# Designing a helical minibinder against ubiquitin-conjugating enzyme E2 2

The site on ubiquitin-conjugating enzyme E2 2 posed a problem of mixed chemistry. Nonpolar side chains lay among polar and charged ones on a surface built from helices, strands and loops. A binder had to cover the greasy parts while repaying any polar group that it took away from water.

Target sequence: MSTPARRRLMRDFKRMQQDAPSGVSASPLPDNVMSWNAVIIGPADTPFEDGTFRLVLQFDEQYPNKPPTVKFTSEMFHPNVYASGELCLDILQNRWSPTYDVASILTSVQSLLNDPNISSPANVEAANLYKDHRSQYVKRVKQTVETSWNEDELEEDEE

Starting minibinder, 64 residues: RRRRRRLRARIRIIKALIEIYEAQLSRPSGDPEFQELFKKQYRRLKKQFEEFEREYEEEEEEEQ

Structure prediction before any mutation:
């Protein structure tokens, strides 16, 4: 029998197919609809422009009453992204609402890329560069953009 | 030059997603409704891939 969480994820997937926000893509893993792969394209006119950033979203049976965990698997340099790739965003914590879905989560993450919250950073170095050394911040971000483009070209399964 | 390299990188990412979906469609599914949605997404990704490839070719022609 389908659970409430699985039925909601079905609707979220259908929405992503029919009306995905610009620059994002997401789908469940082949064998586990509670785990999703996502891709966010860095917005134009931002330091992240054209970056191709990969994420995983992990749900459980309490969704949509509980937010998913969201983690970047691409290398990131951003004040609100931990070294582990885990994302620090208020709607994924104390400001979650069951009305949010995968599309709105990804849109919020995309918006966070160019509007960091430096009050309570997950990455202090990135926050300090953003505040006090903006050109160096941009340089570091653009390095991750380049890395995101080369991930498949550099990563070969050589044995 | 730089723009075409970025388009190529995006084409690669979409191609990798398509390969993942092709592997998915070859497996038994425990949820037929999800399987149909996977098929729809696969078709959309293939269409998007073709559109990006066309855009890449058009930019190559414009550079003359």
């Amino acid at each position: 029998m389908s659970t409430p969480a699985r039925r909601r994820l079905m609707r979220d997937f259908k929405r992503m197919q029919q009306d995905a926000p610009s620059g994002v893509s997401a789908s469940p893993l082949p064998d586990n609809v509670m785990s999703w792969n996502a891709v966010i394209i860095g917005p134009a006119d931002t330091p992240f422009e054209d970056g191709t950033f990969r994420l995983v979203l992990q749900f459980d049976e309490q969704y949509p009453n509980k937010p998913p965990t969201v983690k970047f698997t691409s290398e990131m340099f951003h004040p609100n992204v931990y070294a582990s790739g885990e994302l620090c965003l208020d709607i994924l914590q104390n400001r979650w609402s069951p009305t949010y879905d995968v599309a709105s989560i990804l849109t919020s993450v995309q918006s966070l890329l160019n509007d960091p919250n430096i009050s309570s950073p997950a990455n202090v170095e990135a926050a300090n560069l953003y505040k006090d050394h903006r050109s160096q911040y941009v340089k570091r971000v653009k390095q991750t953009v380049e890395t995101s483009w080369n991930e498949d070209e550099l990563e070969e399964d050589e044995e | 030059r730089r723009r075409r390299r970025r388009l190529r990188a995006r084409i690669r990412i979409i191609k990798a997603l398509i390969e993942i979906y092709e592997a998915q469609l070859s497996r038994p599914s425990g949820d037929p409704e999800f399987q149909e949605l996977f098929k729809k997404q696969y078709r959309r990704l293939k269409k998007q891939f073709e559109e990006f490839e066309r855009e890449y070719e058009e930019e190559e022609e414009e550079e003359q």

All structures and binding effects here were model predictions, and experiments might show something different. A script chose the changes, and each mutant was built on the running best and compared with it.

## Along the two binder helices

The first mutant carried L37H in helix 2. The starting design had no reliably modelled position on the target, so the partners of Leu37 were unknown. Were the binder to take on this change, the predicted result would be a loss of binding. The mutant could not be placed either, leaving no contacts to explain the loss.

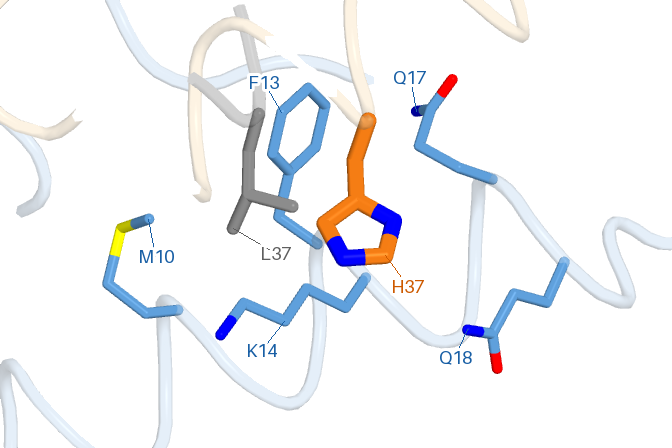
L37H, with the old side chain in gray, the new one in orange, and target Met10, Phe13, Lys14 and Gln17 in blue. These views use one predicted model apiece and draw its polar contacts as dashes; some don't hold up in repeat predictions, and the text doesn't count them.

F34L and F38M replaced two helix 2 rings, neither with known partners, with nonaromatic hydrophobic side chains. For this pair, computed binding was about steady. The placement remained uncertain, and the starting design stayed the running best.

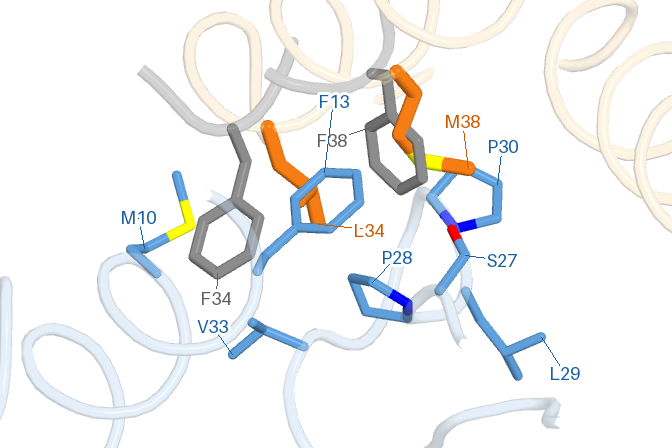
F34L and F38M, shown with target Met10, Phe13, Pro30 and Val33.

Q24D put an acid in helix 1, and L45I put a β-branched residue in helix 2. Neither original residue had assignable contacts. Against the running best, the mutant lost on predicted affinity. It had no dependable binding geometry, and the effects of the two changes could not be separated.

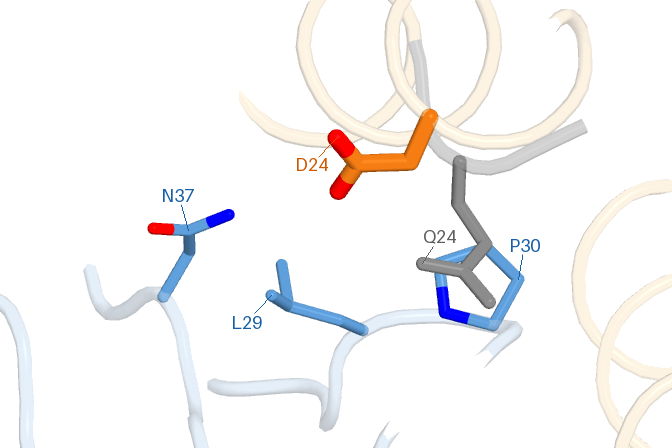
Q24D with target Leu29, Pro30 and Asn37, the old binder laid onto the new pose.

L17M exchanged a helix 1 leucine, its partners likewise unknown, for the more flexible methionine. The mutant's affinity was estimated to be close to that of the running best. Its position on the target was still unresolved, and Leu17 was retained.

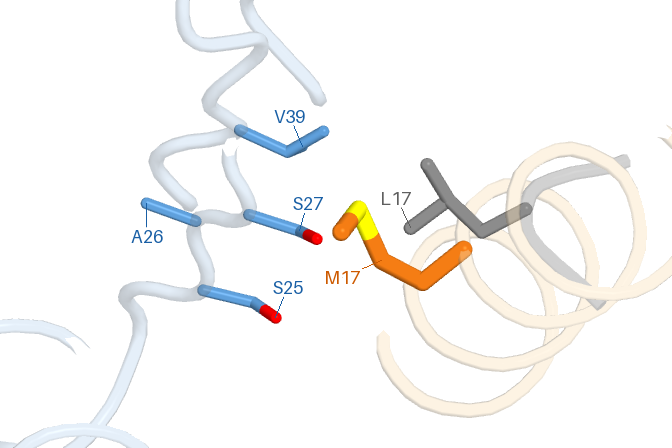
L17M beside target Ser25, Ala26, Ser27 and Val39.

F34K swapped the ring of binder Phe34, still without defined contacts, for a positively charged chain. As modelled, this was a loss for binding. No trustworthy complex emerged, so a preference for a nonpolar residue here was only a tentative inference.

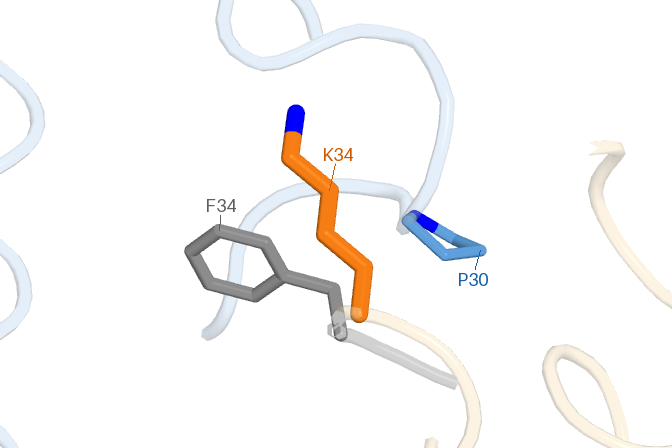
F34K with target Pro30, the old binder superposed on the new pose.

Q41E turned a helix 2 amide with no assignable partners into a carboxylate of nearly the same shape. In this mutant, predicted recognition of the target was greatly improved over the running best. The binder now had a well-defined position, with Glu41 lying against target Phe13 and Ser27 and hydrogen bonding to target Gln17 and Ser27. A carboxylate is a strong acceptor for both amide and hydroxyl donors, so it plausibly anchored the binder between a target helix and strand. Q41E was carried forward.

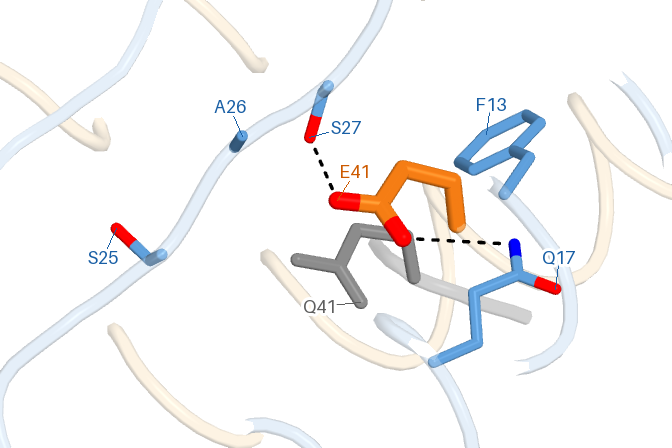
Q41E among target Phe13, Gln17, Ser25 and Ser27.

## The target's strands around Val39

I13F enlarged a helix 1 residue that had rested on target Val39 and Arg54. With this change, the predicted result was an improvement in binding. Binder Phe13 kept both partners and reached target Asn37 and Ala38 too, probably because a flat ring covered more of the strand surface. Binder Ile20 moved from target Pro30 to Leu29, and binder Gln24 gained a hydrogen bond to the backbone of target Asp31. I13F joined the running best.

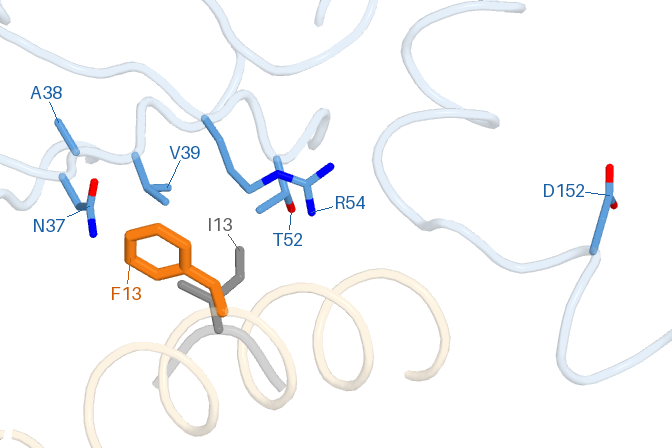
I13F with target Asn37, Ala38, Val39 and Arg54.

## The target's Asp31 loop and the interface margins

Q24H and L45H introduced two histidines. Binder Gln24 had touched target Pro30 and Asp31, hydrogen bonding to the latter's side chain and backbone, while Leu45 had no persistent partner. For this pair, computed binding was far lower. His24 kept only the Pro30 contact, and His45 grazed target Ser25. Although binder Arg12 reached target Asp152, binder Arg2 lost its links to target Glu49 and Asp50, and binder Ala9 left target Thr52. This mutant alone could not show which histidine was responsible.

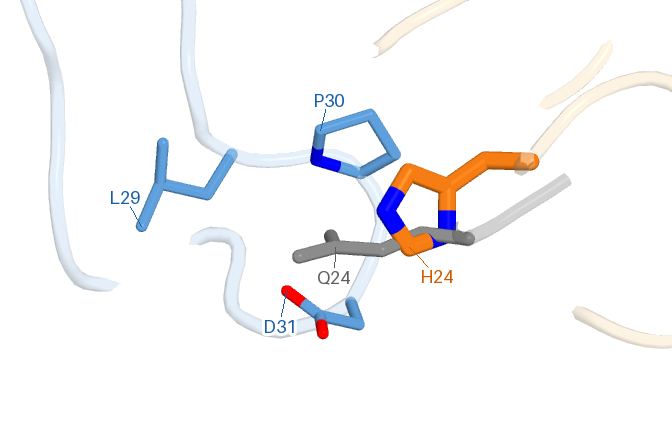
Q24H beside target Leu29, Pro30 and Asp31.

E36R reversed the charge of a helix 2 residue that made no lasting target contact. Against the running best, the mutant lost heavily on predicted affinity. Arg36 found no partner either, yet contacts elsewhere with target Glu49, Asn37 and Leu29 disappeared. Nothing at the changed position explained so large an effect.

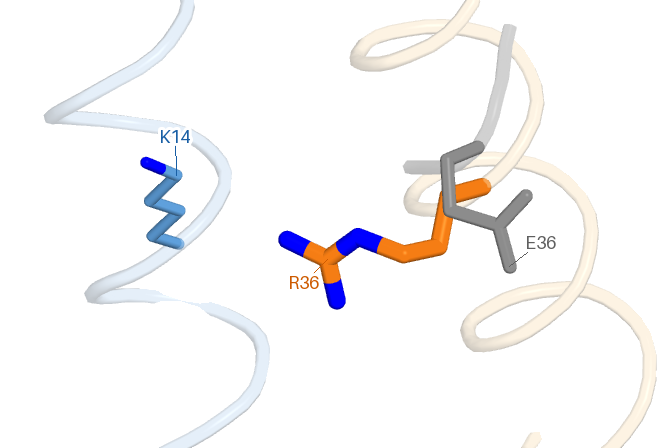
E36R, shown with target Lys14.

R10I and Q24H altered two widely separated positions in helix 1. Arg10 had lain against target Ile41, and Gln24 against target Pro30 and Asp31, with hydrogen bonds to the aspartate. The mutant's affinity was estimated to be higher than that of the running best, and both changes were kept. Ile10 stayed on target Ile41, arguably a better nonpolar match, while His24 touched Pro30 and hydrogen bonded to Asp31. Binder Ile20 returned from Leu29 to Pro30, and binder Arg12 and Arg44 met target Asp152 and Gln17, respectively. Neither change could be credited alone, but histidine was evidently acceptable at position 24.

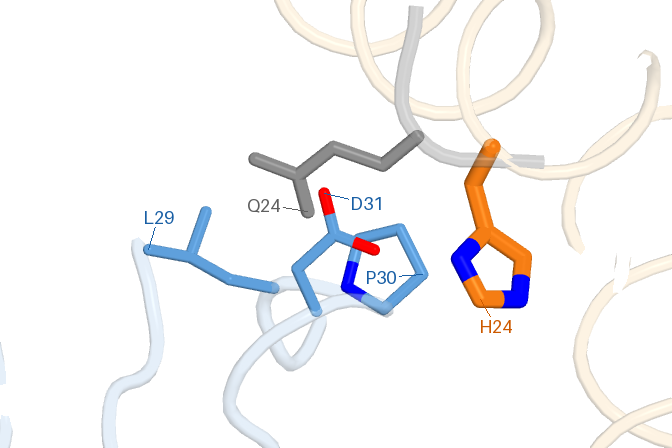
Q24H, shown with target Leu29, Pro30 and Asp31.

## The patch around target Pro30 and Phe13

Y21F and F34L trimmed two binder aromatics. Tyr21 had touched target Pro30 and hydrogen bonded to the backbone of target Pro28, while Phe34 had nestled among target Arg6, Met10, Phe13 and Val33. In this mutant, modelled recognition was poorer than in the running best. Phe21 touched target Ser27 and Pro30 but lacked the hydroxyl for the hydrogen bond, and Leu34 held no consistent contact. Either loss could have contributed.

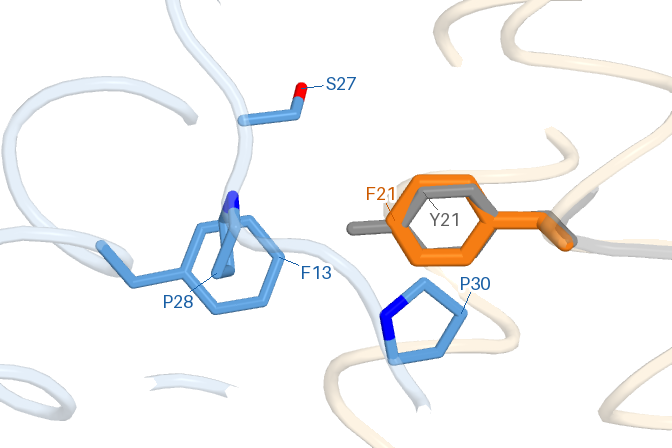
Y21F with target Phe13, Ser27, Pro28 and Pro30.

The next mutant combined I20M with Y21F. Both original residues had rested on target Pro30, and Tyr21 also bonded to the Pro28 backbone. As computed, the pair was a large loss for binding. Both left Pro30, Met20 for target Asn37 and Phe21 for target Phe13 and Ser27, and the distant salt bridge from binder Arg2 to target Asp50 broke. Losing hold of the loop may have unsettled helix 1 along its length.

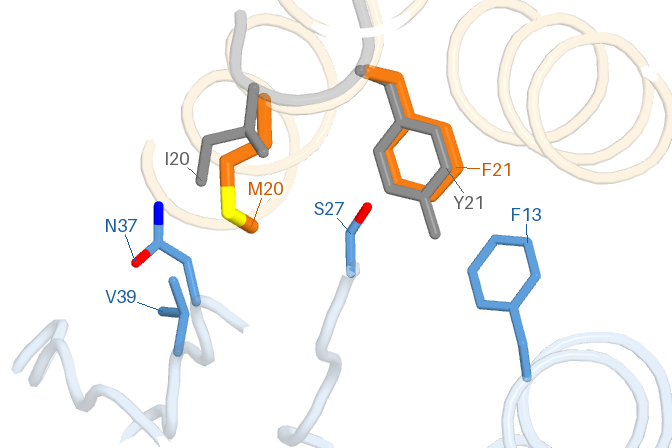
Y21F and I20M with target Phe13, Ser27, Asn37 and Val39, the old binder laid onto the new pose.

E19A and I20M removed an acid with no regular target partner and replaced the isoleucine on target Pro30. Were the binder to take on both, the expected result would be essentially no change in binding. Ala19 remained out of contact, and Met20 covered target Leu29 and Pro30, apparently doing the isoleucine's job. Neither change was adopted.

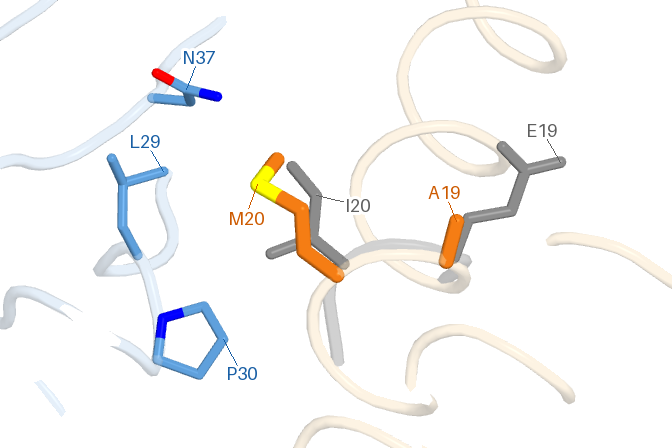
I20M and E19A, shown with target Leu29, Pro30 and Asn37.

F34L alone removed the ring that sat among target Arg6, Met10, Phe13 and Val33. For this change, predicted binding was lower. Leu34 touched target Met10, Phe13 and Pro30 but missed Arg6 and Val33. The binder shifted, its Arg2 trading target Asp50 for Asp45 and its Arg5 losing a salt bridge to target Glu146. Since lysine had also fared poorly, the ring's size and shape probably mattered. The earlier tie for F34L with F38M came before the binder had a defined position to lose.

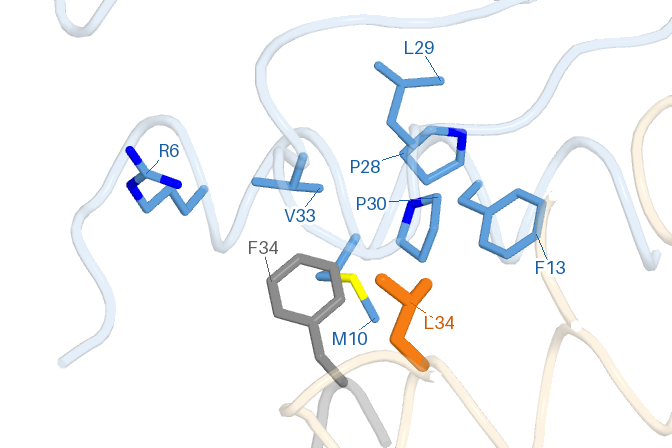
F34L among target Arg6, Met10, Phe13, Pro30 and Val33.

## Target Ser27 and its surroundings

L45H changed a helix 2 leucine that only brushed target Ser27. Against the running best, the mutant lost by a wide margin on predicted affinity, and it could no longer be placed reliably. So slight a contact did not account for this. Leu45 may instead have supported the packing of the binder's own helices. The result also made L45H the likelier cause of the drop seen when it accompanied Q24H.

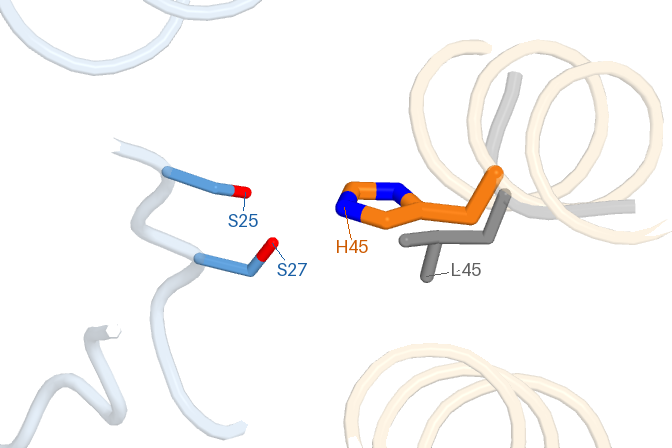
L45H with target Ser25 and Ser27, the mutant laid onto the earlier design's pose.

I20M by itself put a longer, unbranched chain where isoleucine had touched target Pro30. The mutant's affinity was estimated to be near that of the running best, which kept Ile20. Met20 again spanned target Leu29 and Pro30, suggesting that either nonpolar residue served. The large loss for I20M with Y21F therefore pointed to Y21F or to the combination.

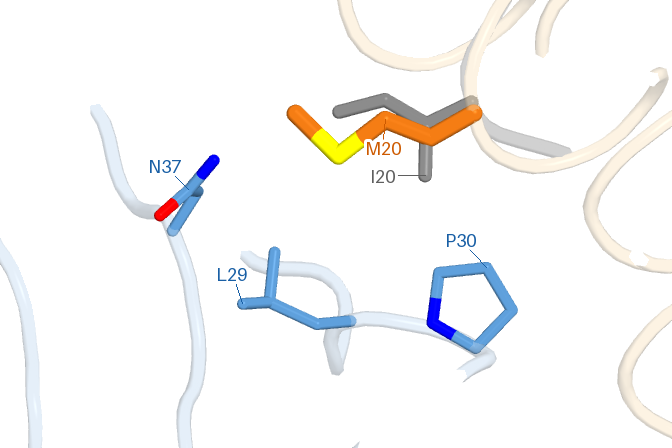
I20M beside target Leu29, Pro30 and Asn37.

E36R and K40Q redistributed charge on helix 2, where Glu36 had no stable partner and Lys40 had leaned on target Gln17. In the prediction, the pair made little difference to binding, and it was not kept. Arg36 sat near the like charge of target Lys14, and Gln40 only skimmed Gln17. Removing the binder's lysine may have offset the added positive charge, but the running best had also changed since E36R was tried alone, so a rescue by K40Q was not established.

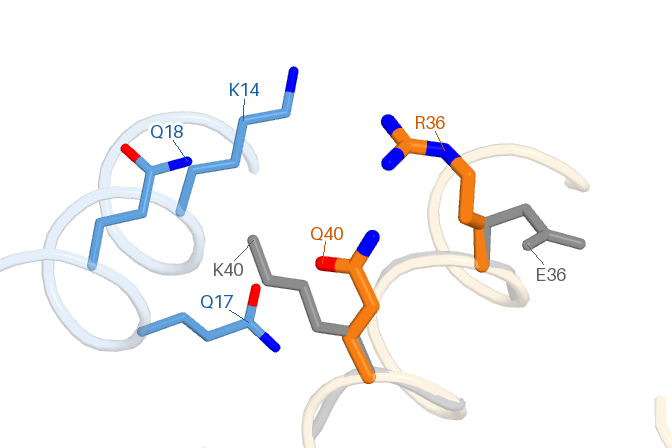
K40Q and E36R with target Lys14, Gln17 and Gln18.

L17V and Y21F shortened the leucine resting on target Ser27 and took the hydroxyl from the tyrosine that met target Pro28 and Pro30. In this mutant, computed recognition was far poorer than in the running best. Val17 moved to target Ser25, and Phe21 to target Phe13 and Ser27. The binder slid, giving up its salt bridges from Arg2 to target Asp50 and from Arg5 to target Glu146, while gaining one to target Asp45. The missing backbone hydrogen bond was again a plausible cause, though valine's share was unknown.

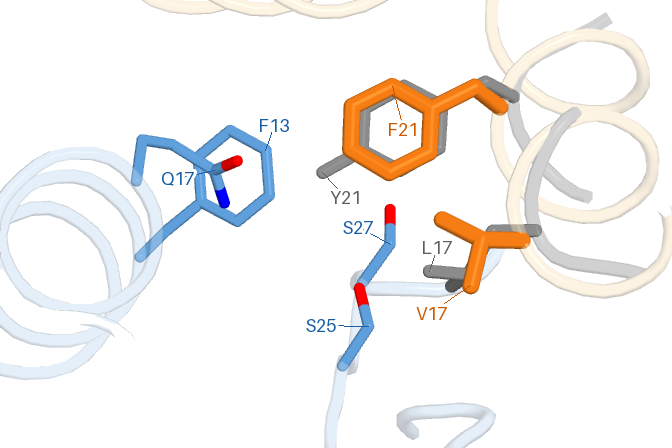
Y21F and L17V with target Phe13, Gln17, Ser25 and Ser27, the old binder superposed on the new pose.

## The whole interface

The best design overall carried R10I, I13F, Q24H and Q41E. It was predicted to bind far better than the starting design, through a confidently modelled interface.

Final sequence: RRRRRRLRAIIRFIKALIEIYEAHLSRPSGDPEFQELFKKEYRRLKKQFEEFEREYEEEEEEEQ

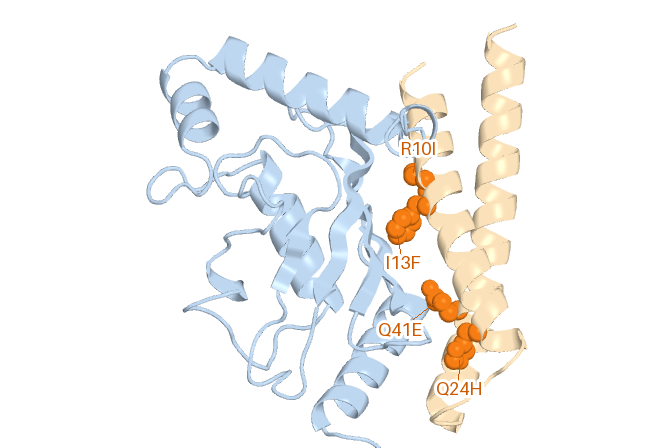
The final complex, with the target in pale blue, the binder in pale orange, and side chains that differ from the start as orange spheres.

On helix 2, the predictions favored a carboxylate at position 41 to hydrogen bond with target Gln17 and Ser27. Beside it, binder Phe34, Leu37 and Phe38 together covered the nonpolar patch of target Met10, Phe13 and Val33, with a ring preferred at position 34.

On helix 1, they favored an aromatic residue at position 13 over the target's strands and accepted isoleucine or methionine at position 20. Ile10 against target Ile41 and His24 at target Asp31 were favored as a pair. Tyrosine appeared preferable at position 21, where it bonded to the target's backbone: every mutant containing Y21F fared worse, although that change was never made alone. Binder Arg2, Arg5, Arg6 and Arg12 formed salt bridges with the acidic group of target Asp50, Glu146 and Glu153, but were never varied.

The predictions argued against histidine at binder positions 37 and 45, leucine or lysine at 34, and an unaccompanied charge reversal at 36. Leu45 and Glu36 made little or no contact with the target, so a lack of contacts did not mean that a residue could be changed freely.